Side-chain swaps in a nanobody modelled against a Sphingomonas VapC toxin

The starting design is a 118-residue nanobody (VHH) that sits with all three CDR loops against a largely helical surface of its target, a VapC family toxin of a type II toxin-antitoxin system from Sphingomonas. Every structure and binding outcome here comes from computation, and none from measurement.

Target sequence: MIRALDTNILLRLLTGDDADQARVARSIIDEDFIVTATVFIETAWVLRSRYGWNRTKLAQGLRMVIDLPHAVSVPDHAAWAIDRLEAGADFADMMHIATAAGATRFATFDQGVAKKAGAAAPLSIETLA

Starting nanobody: QVQLVESGGGLVQAGGSLRLSCAASGSVSSLFAMGWYRQAPGKERELVAAIEVLIGDTYYADSVKGRFTISRDNAKNTVYLQMNSLKPEDTAVYYCAAAEGNDEPDYWGQGTQVTVSS

This is the structural model for those sequences.
Amino acid sequence: MIRALDTNILLRLLTGDDADQARVARSIIDEDFIVTATVFIETAWVLRSRYGWNRTKLAQGLRMVIDLPHAVSVPDHAAWAIDRLEAGADFADMMHIATAAGATRFATFDQGVAKKAGAAAPLSIETLA
Amino acid sequence: QVQLVESGGGLVQAGGSLRLSCAASGSVSSLFAMGWYRQAPGKERELVAAIEVLIGDTYYADSVKGRFTISRDNAKNTVYLQMNSLKPEDTAVYYCAAAEGNDEPDYWGQGTQVTVSS
């Protein structure tokens, strides 16, 4: 059996703000699981906006999750997106780029996206005028 | 259901160093954080340093920042407190503590005496 994890399971695991649910979350990650891109994006936003996590702690926590032994599926290029987050990029933007399977370019009106994605971006960034 | 065993305390000259260890056993998978508290005679117990078990993020009381370092050996469920540049004010019983959530500790060790002489 493989579980897809909800955002709140990651929040309990990472913050420990509910001891009982954190204990359950810790047992859940001992069995195979997946984390979808939408859950990663939501988790990052909640940790930043509701828990006040700085970029360094946020990146540290997300890296820990993708490196868990039983994380059998995590978003493509998540490690790259997390590195960009730590460097100052918007995590949702980076995850949109990271998971655009089948595209040859990522189109945006935001001039800052290409700069924030950096040279190692998994997709060419097209800035529209 | 978690047991905590401290070691490494003792008598040391001011400016010296000590390394405290705390081994956790039992239901250790339930732990969110481990850390060190200290209590000097006539004072309340105070948090000295803590580490989150999974993420590894650390906290230090202002009085020990730059002098003390907390670390964890994942394989042994053991936390360490490296105490450098010790001062007489650091004299206390040091307690290992562990918590199942991001709140007050659920488990305590028996304590180990640290005495810093002039």

Residues are numbered sequentially along each chain, without an antibody numbering scheme. In CDR1, the backbones of Ser29 and Leu31 hydrogen-bond to target Arg26, and Phe32 rests on target Leu14, Thr15 and Gly16. In CDR2, Leu54 and Ile55 cover a largely nonpolar patch, while Glu52 and Asp57 form salt bridges with target Lys57. In CDR3, Glu100 pairs with target Arg23, and Asn102 lies against target Gly16. This design is the first baseline, the running best on which each round builds.

Round 1. Leu31Thr changes a CDR1 residue whose backbone bonds to target Arg26. The swap is predicted to be harmful, and the nanobody can no longer be placed reliably. Threonine branches close to the main chain and may disturb the loop shape behind that bond.

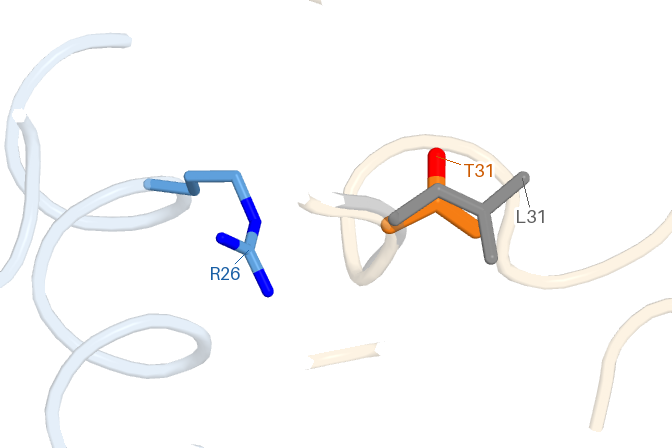
Leu31Thr beside target Arg26, with the old side chain in gray, the new one in orange and the target in blue. Each close-up shows one of several predicted models, with close polar atoms joined by dashes; a bond that most other predictions lack is treated as absent in the text.

Round 2. Leu54Val/Glu100Trp/Asn102Leu alters the leucine touching target Leu13 and Met64, the glutamate paired with target Arg23 and the asparagine bonded backbone to backbone with target Gly16. The modelled interaction gets much weaker, with no dependable binding geometry. Lost nonpolar reach or lost polar contacts could be responsible, but the three swaps cannot be separated.

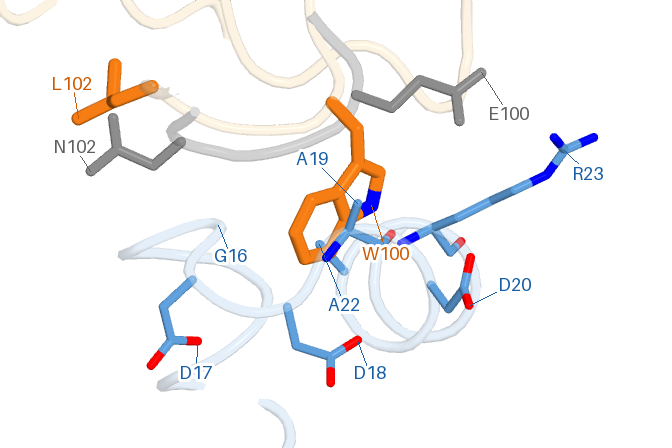
Glu100Trp and Asn102Leu overlaid on the earlier pose, near target Gly16, Ala19 and Arg23.

Round 3. Ser30Ala/Leu31Ile/Asn102Asp replaces a serine that grazes target Arg23 and Arg26, along with the residues bonded to target Arg26 and Gly16. The set is expected to reduce affinity, and its placement is uncertain. Isoleucine branches as threonine does, so the effect of round 1 may recur, although either other swap could contribute.

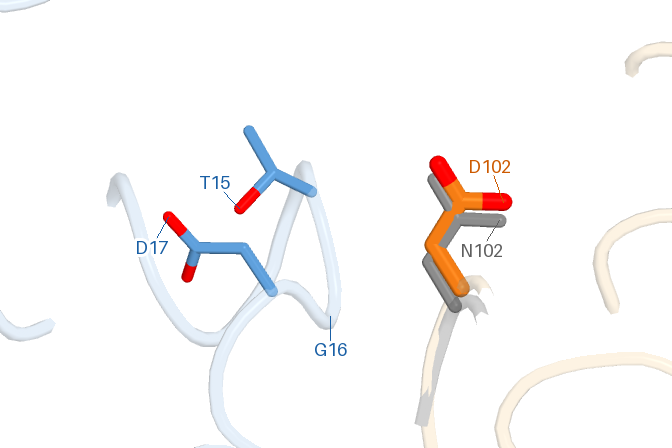
Asn102Asp with target Thr15, Gly16 and Asp17.

Round 4. Glu52Tyr exchanges one of the two CDR2 carboxylates paired with target Lys57 for an aromatic ring. It is predicted to be severely damaging, and no convincing complex emerges. The salt bridge probably matters, and the ring may also be too bulky for this site.

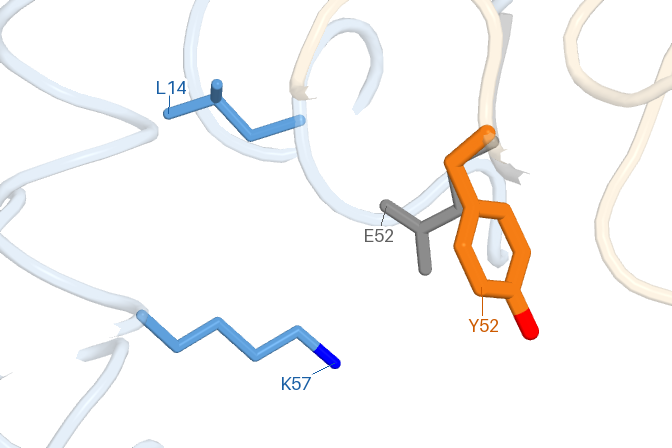
Glu52Tyr with target Leu14 and Lys57.

Round 5. Glu52Asp/Asp57Leu/Glu100Tyr changes both acidic partners of target Lys57 and the partner of target Arg23. The modelled interaction becomes far weaker, leaving the new contacts undefined. A plausible cause is that the lysine is left with only a shortened acid at binder position 52, which may not reach it.

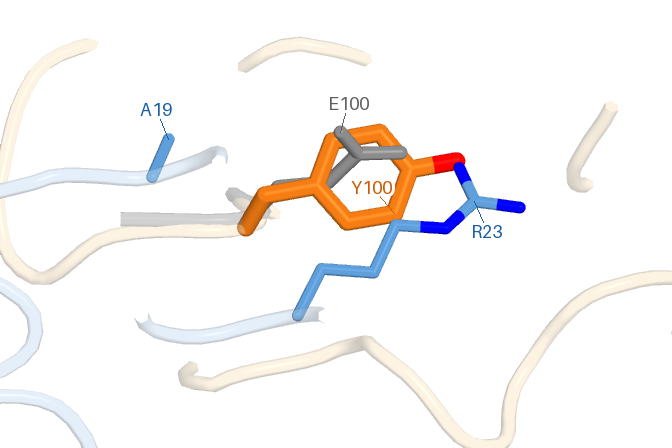
Glu100Tyr superimposed on the earlier pose, with target Ala19 and Arg23.

Round 6. Asp57Tyr replaces the aspartate that lies against target Lys57 and forms a salt bridge with it. The swap is predicted to be advantageous and enters the baseline. The tyrosine rests on target Lys57 and Gln60 and hydrogen-bonds to target Asn54. Nearby, the backbone of binder Gly56 gains a bond to target Gln60, and binder Ile55 trades contacts with target Leu14 and Gln60 for Lys57 and Met64. The broad ring probably repays the lost charge by covering the aliphatic stems of the lysine and glutamine, while binder Glu52 still supplies a salt bridge.

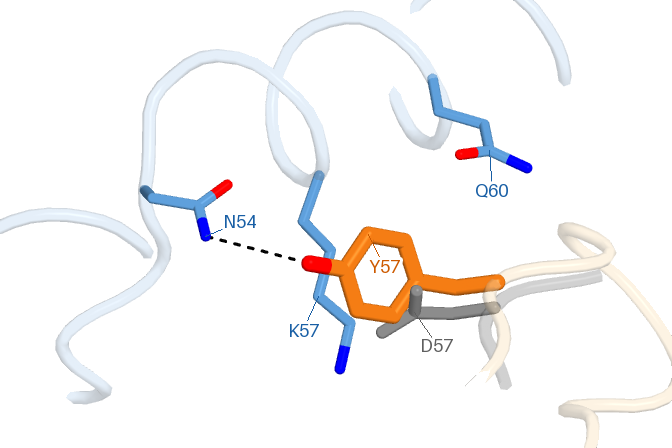
Asp57Tyr with target Asn54, Lys57 and Gln60.

Round 7. Phe32Pro substitutes the CDR1 ring that covers target Leu14, Thr15 and Gly16. Affinity is expected to fall sharply, and the nanobody finds no well-defined position. Proline offers much less surface and restricts the backbone, and either property could explain the result.

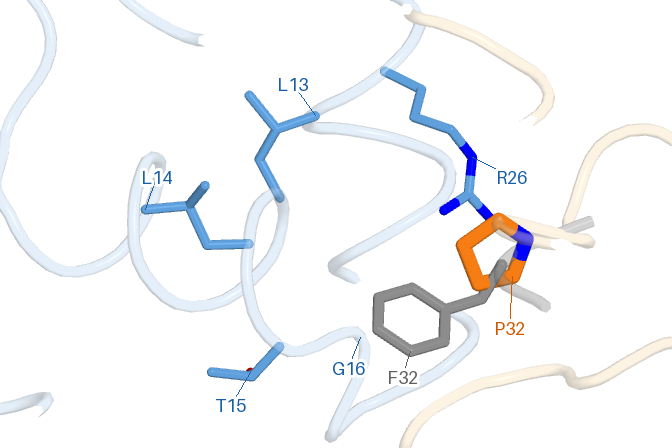
Phe32Pro with target Leu13 through Gly16 and Arg26.

Round 8. Ser29Thr/Leu31Tyr/Glu100Gln changes three residues around target Arg26. In this baseline Ser29 bonds to it through the backbone, Leu31 only brushes it, and Glu100 makes marginal contact with target Ala19, Arg23 and Arg26. The modelled interaction gets stronger, and all three swaps are carried forward. Thr29 keeps the backbone bond, Tyr31 stays peripheral, and Gln100 bonds to the arginine through both backbone and side chain. Binder Leu54 now touches that arginine too, and Ile55 returns from target Lys57 and Met64 to Leu14 and Gln60. Glutamine looks the likeliest contributor, since its amide can accept a hydrogen bond and the glutamate had already lost its salt bridge, but no variant isolates it.

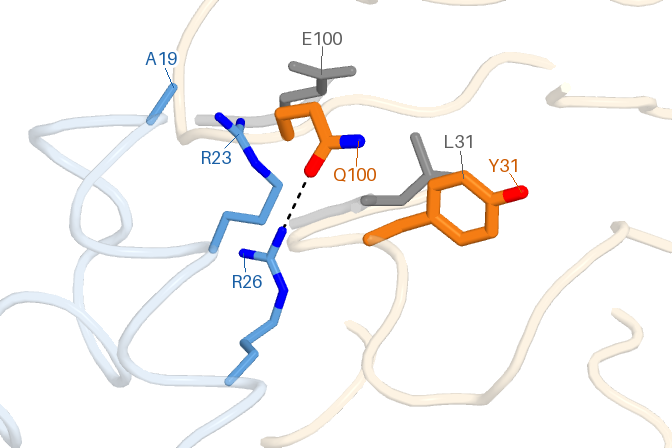
Glu100Gln and Leu31Tyr with target Ala19, Arg23 and Arg26.

Round 9. Tyr31Leu/Phe32Trp/Asn102Gly alters a light contact with target Arg26, the ring on target Leu14 through Gly16, and an asparagine now bonded to the backbone of target Thr15 and Gly16. The combination is predicted to be very harmful. Trp32 touches the same residues as phenylalanine, but Leu31 and Gly102 make no lasting contact. CDR2 gains some contacts, including a bond from Tyr57 to target Asn54, but loses Leu54's with target Arg26 and Ile55's with target Leu14 and Gln60. Losing the asparagine's bonds is a likely cost, though the larger ring may also shift the fit.

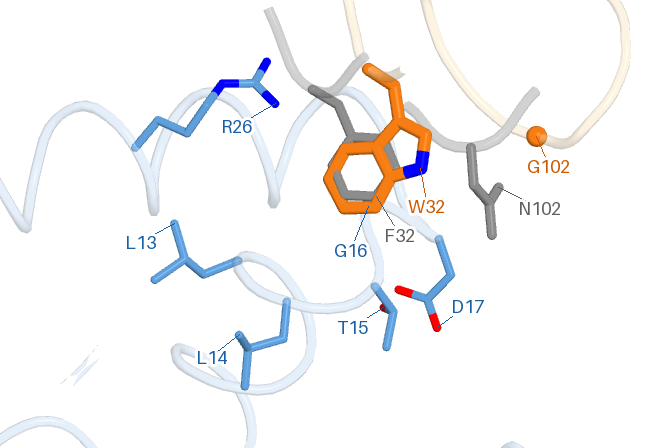
Phe32Trp and Asn102Gly with target Leu13 through Asp17 and Arg26.

Round 10. Phe32Arg puts a flexible, charged chain where the ring meets target Leu14, Thr15 and Gly16. The modelled interaction weakens greatly, with no trustworthy arrangement of the two proteins. Arginine probably matches this surface poorly and may be repelled by nearby target Arg26.

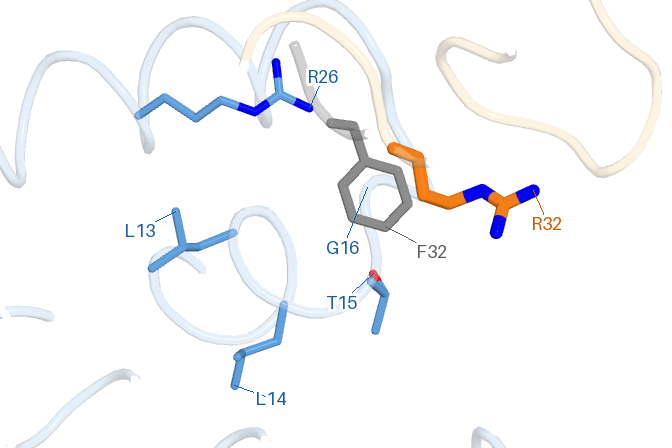
Phe32Arg with target Leu14, Thr15, Gly16 and Arg26.

Round 11. Phe32Ser places a small polar residue over the same target stretch, Leu14 through Gly16. It is predicted to be highly damaging, and the binding mode is unresolved. Three dissimilar single replacements now share this outcome, which points to loss of the aromatic surface as the common cause.

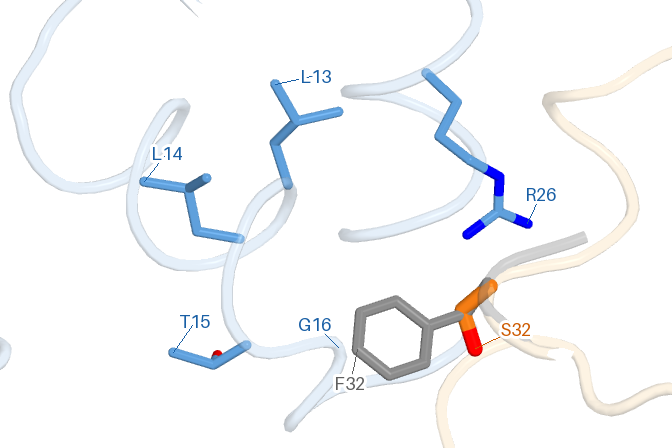
Phe32Ser overlaid on the earlier pose, with target Leu13 through Gly16 and Arg26.

Round 12. Ile55Gly removes the CDR2 side chain nestled among target Leu14, Trp53, Gln60 and Gly61. The swap is expected to reduce affinity substantially. Gly55 retains the position's backbone bond to target Gln60, but neighbouring Gly56 loses its own. Glycine probably leaves the nonpolar patch uncovered and loosens the loop.

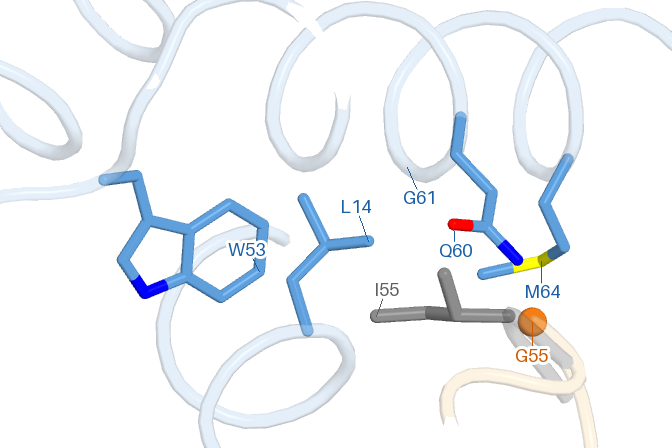
Ile55Gly with target Leu14, Trp53, Gln60, Gly61 and Met64.

Round 13. Tyr31Gln/Tyr57Trp/Gly101Ser enlarges the ring on target Lys57 and Gln60 and changes two fringe residues, Tyr31 near target Arg26 and Gly101 near target Gly16 and Ala19. The modelled interaction gets much weaker, and no contacts can be assigned with confidence. Tryptophan may be too large, or CDR3 may need glycine's flexibility; the cause remains open.

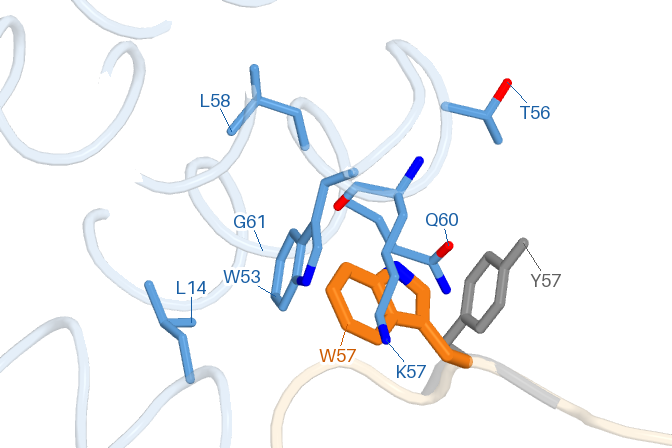
Tyr57Trp superimposed on the earlier pose, near target Trp53, Lys57 and Gln60.

Round 14. Tyr57Leu exchanges the ring lying on target Lys57 and Gln60 for a branched aliphatic group. This is predicted to be strongly harmful, and the complex is poorly defined. Hydrophobicity alone appears insufficient here, as leucine has neither tyrosine's flat face and hydroxyl nor the original aspartate's charge.

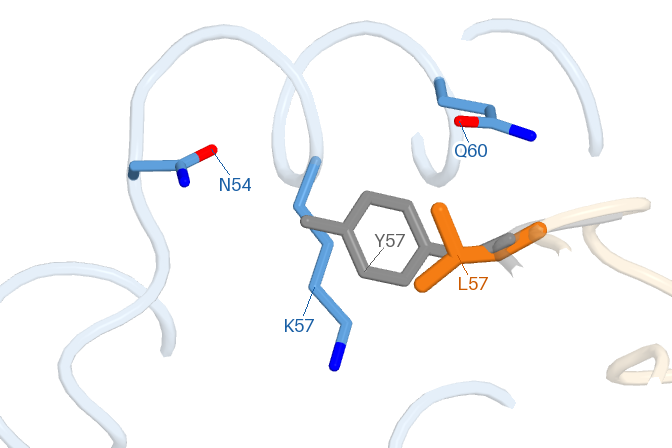
Tyr57Leu with target Asn54, Lys57 and Gln60.

Round 15. Tyr31Leu/Tyr57Asp/Asn102Arg restores two starting residues, one near target Arg26 and one on target Lys57 and Gln60, and replaces the asparagine bonded to target Thr15 and Gly16. Predicted affinity drops steeply, without a reliable placement. Undoing round 6 probably accounts for some of the loss, and arginine may be too long to reproduce the asparagine's side-chain bond.

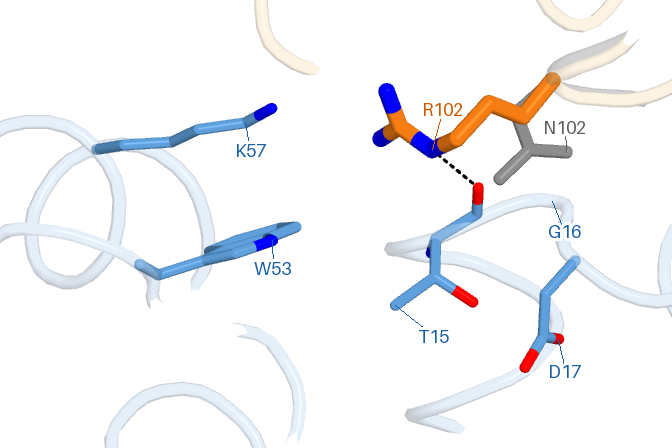
Asn102Arg with target Thr15 through Asp17, Trp53 and Lys57.

Round 16. Ile55Thr puts a smaller, polar, similarly branched residue against target Leu14, Trp53, Gln60 and Gly61. The swap is predicted to be very damaging. As with glycine, the backbone bond to target Gln60 survives, while the side-chain packing and the bond from binder Gly56 disappear. The site seems to need nonpolar bulk, for which branching is no substitute.

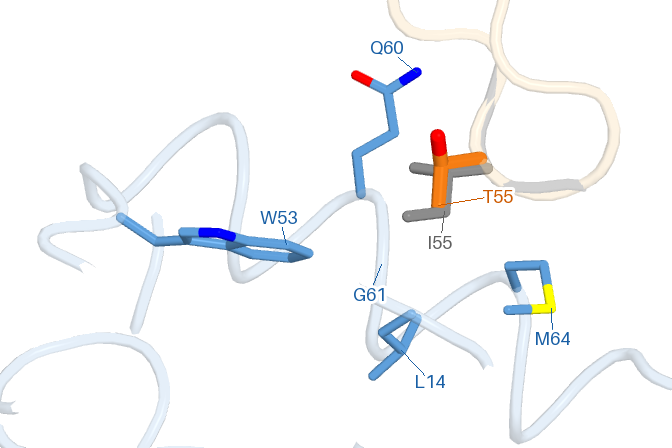
Ile55Thr with target Leu14, Trp53, Gln60, Gly61 and Met64.

Round 17. Thr29Ser/Leu54Ala/Tyr59His changes the threonine whose backbone bonds to target Arg26, the leucine spanning target Leu13, Arg26 and Met64, and a tyrosine hydrogen-bonded to target Lys57. The modelled interaction is far weaker. Ser29 and His59 merely skim their partners, and Ala54 reaches only Met64. Binder Ile55 also loses packing against target Leu14 and Gln60, and Gly56 loses its bond. The smaller side chains probably loosen the fit at several points, though their individual shares are unknown.

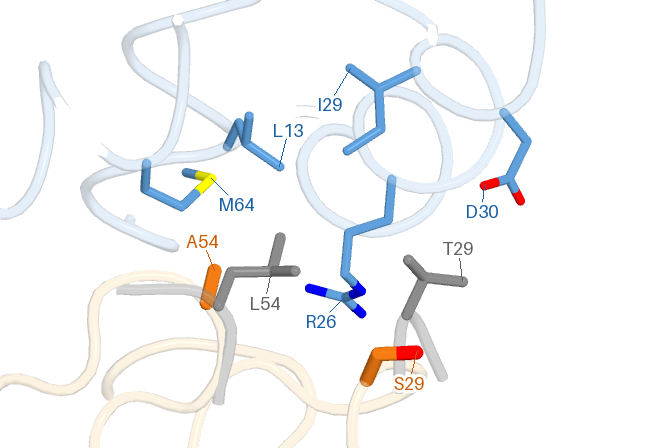
Leu54Ala and Thr29Ser with target Leu13, Arg26, Ile29, Asp30 and Met64.

Round 18. Phe32His/Ile55Val/Gly56Asn alters both residues that pack against target Leu14, plus the glycine bonded to target Gln60. The set is expected to reduce affinity greatly. His32 stays on target Thr15 and Gly16 and adds a bond to the Thr15 backbone, Val55 still meets target Trp53, Gln60 and Gly61, and both backbone bonds to Gln60 persist. Neither His32 nor Val55 packs against target Leu14, which suggests that covering it matters more than an extra polar contact, although Asn56 may carry its own cost.

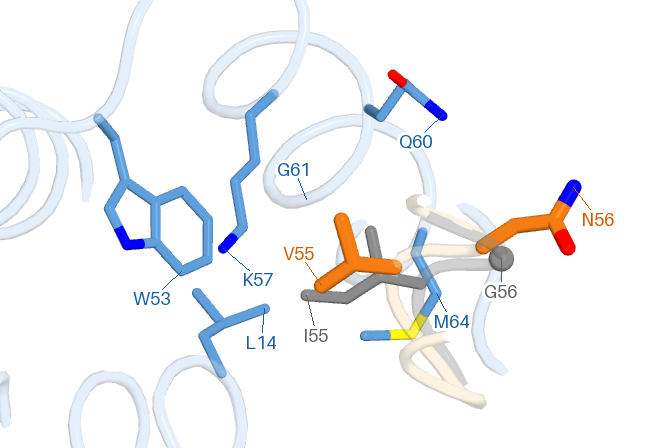
Ile55Val and Gly56Asn with target Leu14, Trp53, Lys57, Gln60 and Gly61.

The best design is the baseline from round 8, carrying Ser29Thr/Leu31Tyr/Asp57Tyr/Glu100Gln. Its modelled interaction is much stronger than that of the starting nanobody, and its interface is predicted with moderate confidence.

Final nanobody: QVQLVESGGGLVQAGGSLRLSCAASGSVTSYFAMGWYRQAPGKERELVAAIEVLIGYTYYADSVKGRFTISRDNAKNTVYLQMNSLKPEDTAVYYCAAAQGNDEPDYWGQGTQVTVSS

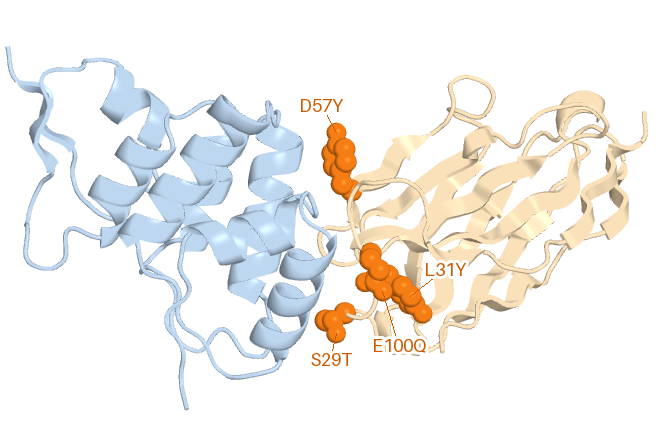
The whole final complex, with the target in pale blue, the binder in pale orange and the side chains that differ from the start as orange spheres.

The predictions favor a nonpolar centre built around target Leu14. On the binder, this means phenylalanine at 32 over target Leu14 through Gly16, isoleucine at 55 against target Leu14 and Trp53, and probably leucine at 54 reaching target Leu13 and Met64. Target Lys57 is best served by a mixture of binder side chains: Glu52 for charge, Tyr57 for an aromatic face and Tyr59 for a hydrogen bond. At the rim, the models favor neutral amides, with Gln100 bonding to target Arg26 alongside the Thr29 backbone, and Asn102 bonding to target Thr15 and Gly16. Support for binder positions 29, 54, 59, 100 and 102 is less direct, because they change only in combination.

The predictions argue against giving up the ring at binder position 32, making 55 smaller or polar, replacing the acid at 52 with tyrosine, and placing leucine at 57 or threonine at 31.